Side-chain preferences of a nanobody against a Streptomyces YcaO domain-containing protein

A tryptophan set in a helix marks the site studied here, a surface of helices and a neighbouring strand on a YcaO domain-containing protein from Streptomyces. The binder is a nanobody. All structures and changes in binding are predictions of a computational model, and none is an experimental observation.

The target sequence, which may be a single domain of the protein, is: MHDEFLCHVTAYGVCGGRRIGVPLGTYRAPTLALALWWLRDRASWMAERLDPRPEAEHFPPSSLVPVADTVPDVPAALRTWCGDVDQQELVADELAAGRLVRIAVSDDTTEYELLAESVDALRMQRTIPALVMPVA

The starting nanobody is: EVQLVESGGGVVQPGGSLRLSCAASGSTNKILEYYWYRQAAGIERELIATIGRKDKTEYVDSVKGRFTISRDNSENTMYLQMNSLRAEDTGLYYCAADIKYGINSALYWGQGTLVTVSS

The nanobody's CDR3 loop runs along the target strand, with binder I103, S105 and L107 making backbone hydrogen bonds to target A104, R102 and L100, respectively. Binder N104 reaches the target tryptophan, W81, while framework residues meet the target helix around Q125. Each round is compared with the baseline, the best design up to that point.

The first mutation, G52→K, replaces a CDR2 glycine that has no stable contact with the target. It is expected to help and becomes part of the baseline. The lysine makes no lasting contact either, although in the framework binder Q39 gains a hydrogen bond to the backbone of target Q125 and binder Y94 leaves target I128. The effect may be indirect, and the contacts do not explain it.

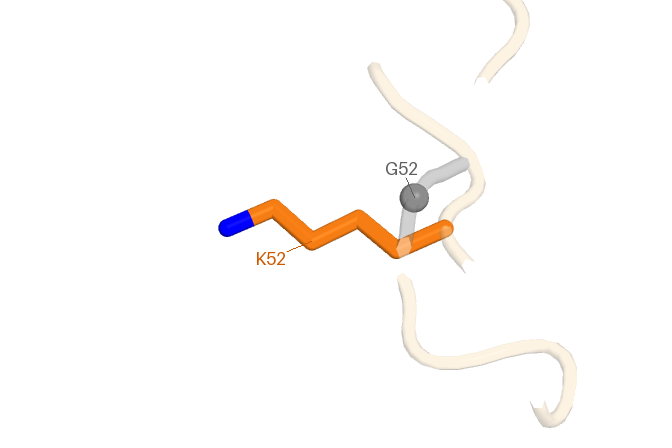
G52→K is shown with the old side chain in gray and the new in orange, with no target residue (blue in close-ups) near enough to draw. Dashes in these pictures mark polar contacts in a single prediction; the text follows the consensus of the predictions, so the two can differ.

In CDR3, N104→Y replaces an asparagine that hydrogen-bonds to target W81 and rests against V91. The change is expected to hurt and is dropped. Tyrosine touches target Q87, L90, V91 and I103 but gives up the bond to W81, which suggests that broader packing does not replace a well-placed polar group here.

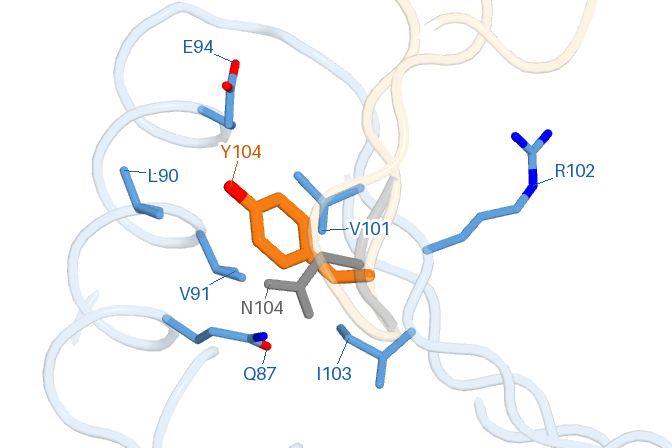
N104→Y is shown among target residues including Q87, L90, V91 and I103.

Round three tests L107→I, at a leucine whose backbone pairs with target L100. This is expected to hurt, so leucine stays. Isoleucine keeps the backbone bond and lies against L100, while elsewhere some contacts form and others break, including the packing of binder Y108 against target E94. Branching next to the backbone may subtly alter how the loop sits.

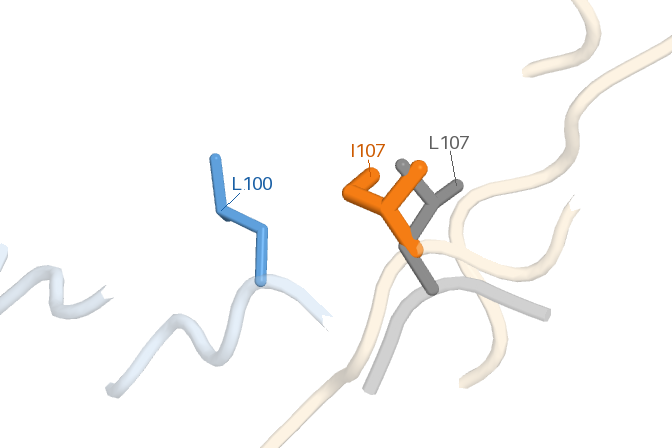
L107→I is shown beside target L100.

S105→I changes a serine that meets target R102 through a backbone hydrogen bond. The mutation is expected to hurt, and the baseline stands. Isoleucine preserves that bond and leans on R102, and binder D98 gains a salt bridge to the same arginine relative to the baseline. These apparently useful contacts leave the result unexplained.

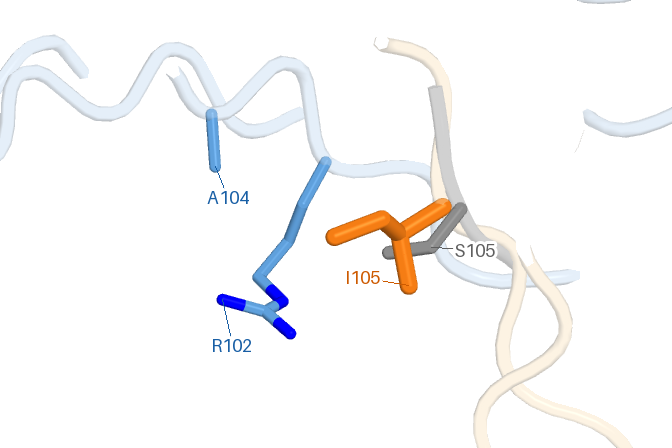
S105→I is shown with target R102 and A104.

Round five combines N104→R and Y108→R. The asparagine contacts target W81 and V91, while the tyrosine hydrogen-bonds to target E94 and lies against E94 and R99. Together the mutations are expected to hurt badly, and neither is kept. The variant cannot be placed reliably on the target, so its contacts are unknown. Crowding at binder position 104 and repulsion from target R99 are both plausible, but the two mutations cannot be separated.

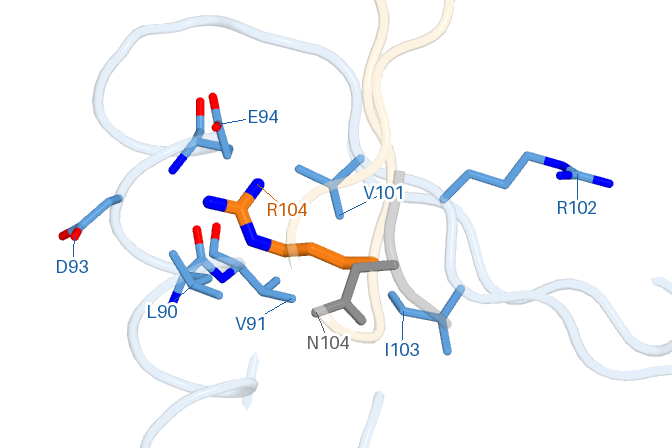
N104→R, laid onto the earlier design's pose, is shown near target L90, V91, E94 and I103.

A106→L enlarges an alanine that sits against target E94. It is expected to hurt severely, and alanine is retained. No dependable pose emerges for this variant either. A reasonable inference is that the space between loop and helix admits a methyl group but not a leucine side chain.

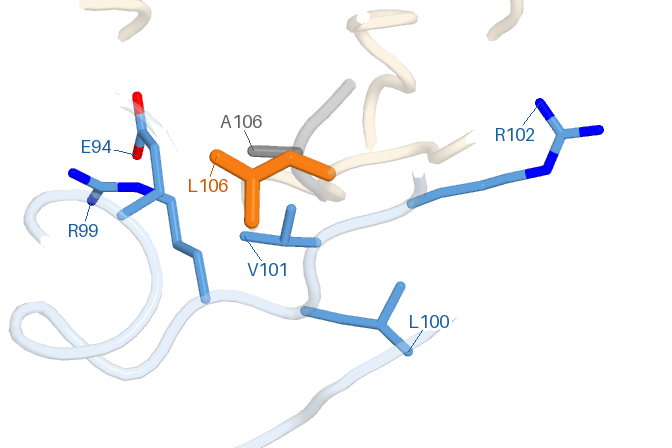
A106→L, superimposed on the earlier design's pose, is shown with target E94, R99, L100, V101 and R102.

The next mutation is I103→L. The binder's isoleucine nestles against target W81, I103 and V105, and its backbone bonds to target A104. The swap is expected to hurt and is set aside. Leucine still touches target W81 and V105, reaches A77 and makes a backbone bond to Q87, but it loses both target I103 and the bond to A104. As the two side chains are isomers, shape probably matters more than hydrophobicity alone.

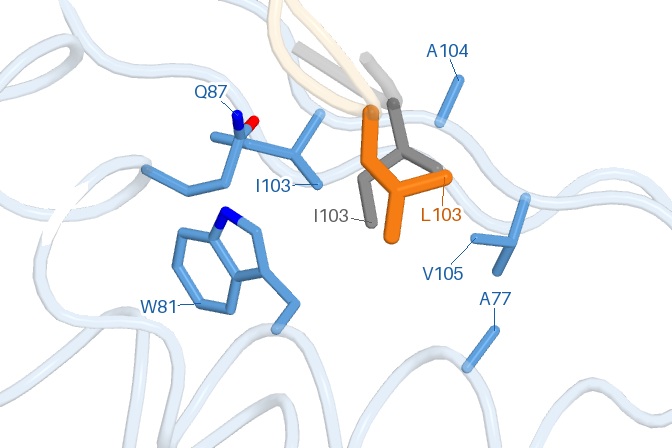
Binder I103→L is shown with target A77, W81, Q87, I103, A104 and V105.

I103→F puts an aromatic ring in place of the same isoleucine, in the patch formed by target W81, I103 and V105. This too is expected to hurt, leaving the baseline unchanged. Phenylalanine makes much the same contacts as leucine but keeps the backbone bond to target A104, so loss of that bond cannot explain both results. The shared loss of contact with target I103 is a likelier cause.

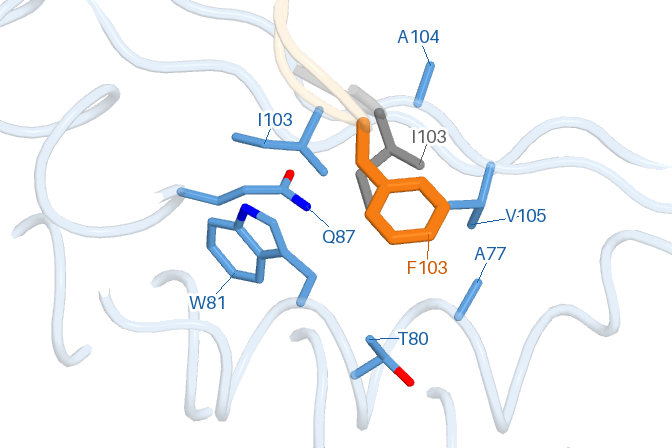
Binder I103→F is shown among target residues including A77, T80, W81, I103 and V105.

Round nine pairs K30→R, at a CDR1 lysine with no persistent target contact, with L107→Y, at the leucine whose backbone bonds to target L100. The pair is expected to hurt greatly and is discarded. The predicted complex is too uncertain for its contacts to be read. A bulky ring could disturb the backbone pairing, though a contribution from K30→R cannot be excluded.

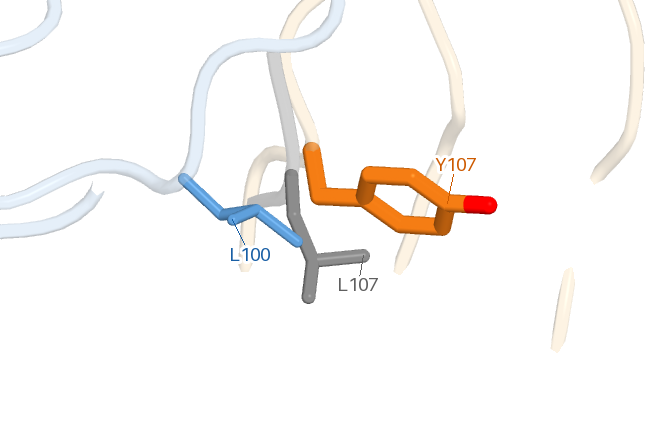
L107→Y is shown next to target L100.

N104→T returns to the asparagine that bonds to target W81 and touches V91. Threonine is expected to help, and it joins K52 in the baseline. It hydrogen-bonds to target W81 and Q87 and fits against L90 and I103, while the backbone of binder Y101 gains a bond to target Q87. A compact side chain bearing both a hydroxyl and a methyl seems to suit this partly polar, partly hydrophobic spot, keeping the link to W81 that tyrosine loses.

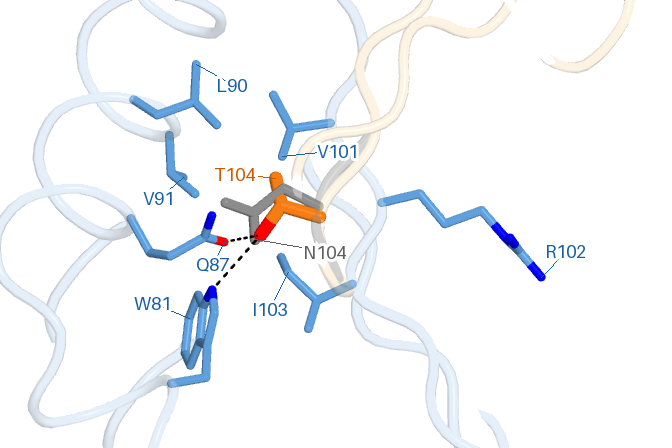
N104→T is shown among target residues including W81, Q87, L90 and I103.

On this baseline, S105→Y replaces the serine whose backbone pairs with target R102. It is expected to make little difference, and serine stays. Tyrosine keeps the pairing and lies across target R102 and A104, and binder D98 forms its salt bridge to R102. As with isoleucine, added contact at this position does not by itself improve predicted binding.

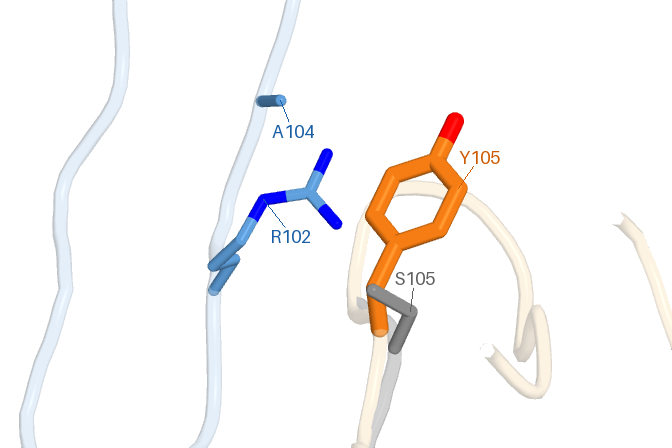
S105→Y is shown alongside target R102 and A104.

Round twelve introduces Y101→Q and I103→Q. The tyrosine touches target L90 and bonds through its backbone to Q87, while the isoleucine occupies the hydrophobic patch beside target W81. The combination is expected to hurt and is not carried forward. Binder Q101 reproduces the tyrosine's contacts, whereas binder Q103 stays against target W81 but loses I103, V105 and the backbone bond to A104. A polar amide in that patch is the more likely cause, although neither mutation is tested alone.

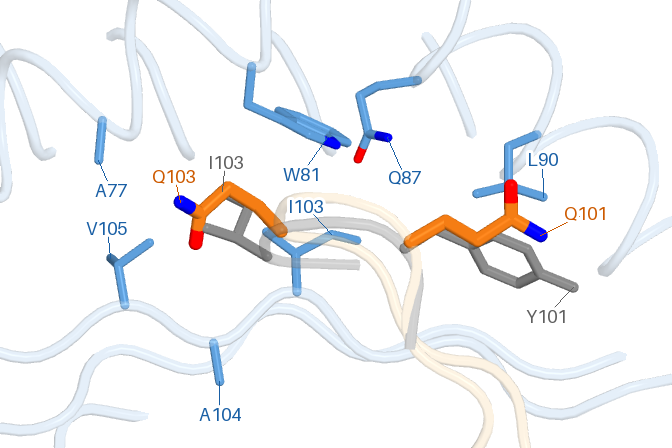
Binder I103→Q and Y101→Q are shown with target residues including W81, Q87, L90, I103 and V105.

R53→K and S105→L come together next. The CDR2 arginine has no stable target contact, and the serine has only its backbone bond to target R102. This pair is expected to help, and both enter the baseline. Binder K53 remains without steady contact, while L105 keeps the backbone bond and rests on target R102. The pose shifts, and binder D98 gains the salt bridge to R102. Leucine may fit the arginine's aliphatic stem better than isoleucine or tyrosine does, but the gain cannot be assigned to either mutation separately.

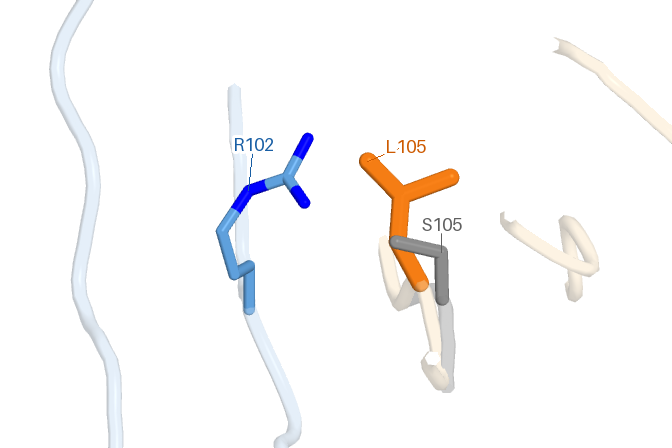
S105→L is shown against target R102.

Y108→E replaces a tyrosine that now both hydrogen-bonds to and lies against target E94 and R99. It is expected to hurt substantially, so tyrosine remains. The glutamate forms a salt bridge with R99 but also brings its negative charge close to E94. That repulsion, together with the loss of the ring, probably outweighs the new ion pair.

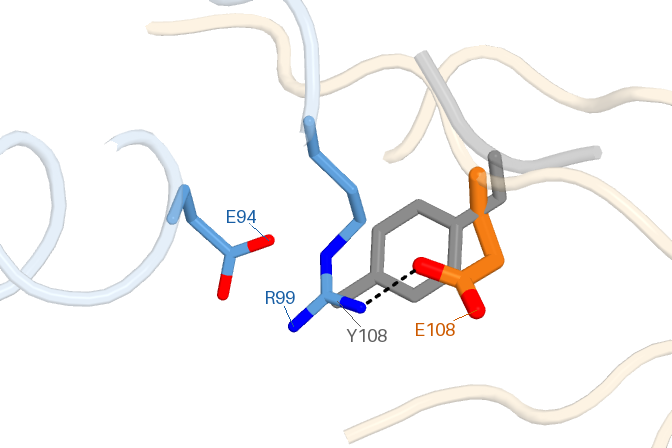
Y108→E is shown with target E94 and R99.

L105→W enlarges the leucine that rests on target R102 and pairs with its backbone. Tryptophan is expected to hurt and is not adopted. It makes the same kinds of contact as leucine, so these offer no explanation, although the large, rigid ring may be harder to accommodate.

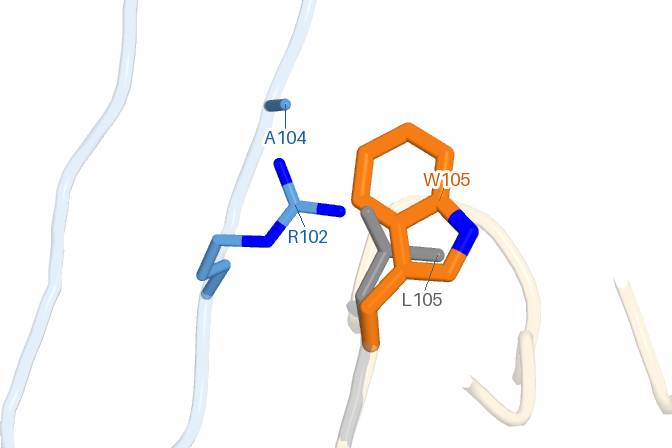
L105→W is shown near target R102 and A104.

D98→Q removes the charge from the CDR3 aspartate that forms a salt bridge with target R102. The mutation is expected to hurt sharply, and aspartate is kept. Glutamine offers R102 only a hydrogen bond, and the bonds from binder Y101 to target Q87 and from binder Y108 to target R99 disappear, though the backbone of binder I103 gains one to Q87. The ion pair appears to help hold the loop in position.

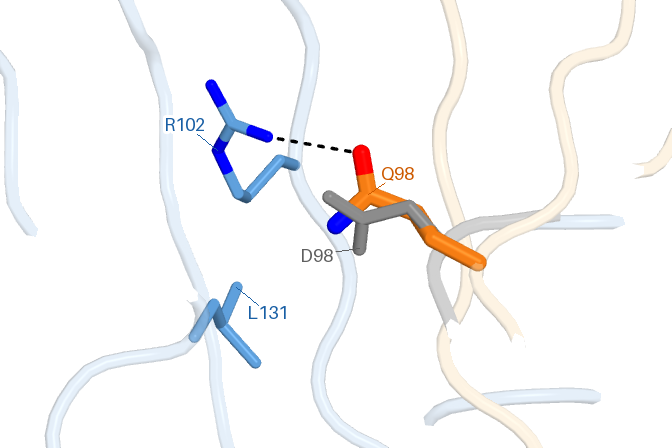
D98→Q is shown with target R102 and L131.

The best design overall carries G52→K, R53→K, N104→T and S105→L. Together these mutations are expected to help greatly relative to the start, and the interface is predicted with confidence.

Its sequence is: EVQLVESGGGVVQPGGSLRLSCAASGSTNKILEYYWYRQAAGIERELIATIKKKDKTEYVDSVKGRFTISRDNSENTMYLQMNSLRAEDTGLYYCAADIKYGITLALYWGQGTLVTVSS

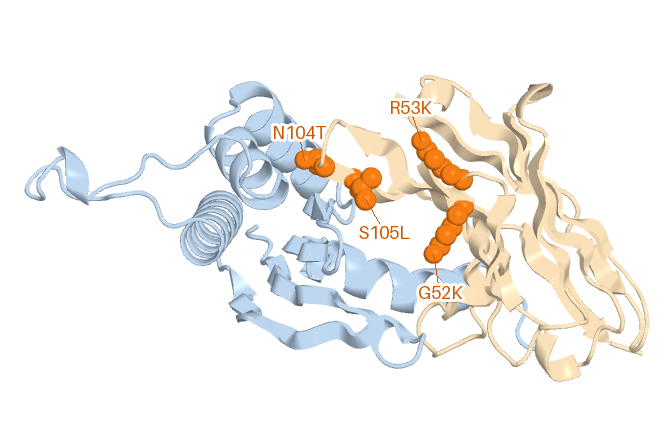
The whole final complex is shown with the target in pale blue, the binder in pale orange and the side chains that differ from the start as orange spheres.

Against this target, the predictions favor a CDR3 whose backbone pairs with target L100, R102 and A104, supported by framework contacts around target Q125. On the binder they favor isoleucine at 103 for the hydrophobic patch, a compact hydrogen-bonding threonine at 104 for target W81 and Q87, and a small alanine at 106. They also favor an acidic residue at binder position 98 facing target R102, leucine at 107, and a neutral tyrosine at 108 spanning target E94 and R99. Leucine at binder position 105 is favored in combination with K53, and lysine at 52 is favored for reasons that remain unclear.

The predictions disfavor bulk at binder positions 104 and 106, reshaping the side chains at 103 and 107, isoleucine or tryptophan at 105, a negative charge at 108 and loss of the charge at 98. A side chain that matches the local shape and charge generally fares better than one that merely touches more of the target.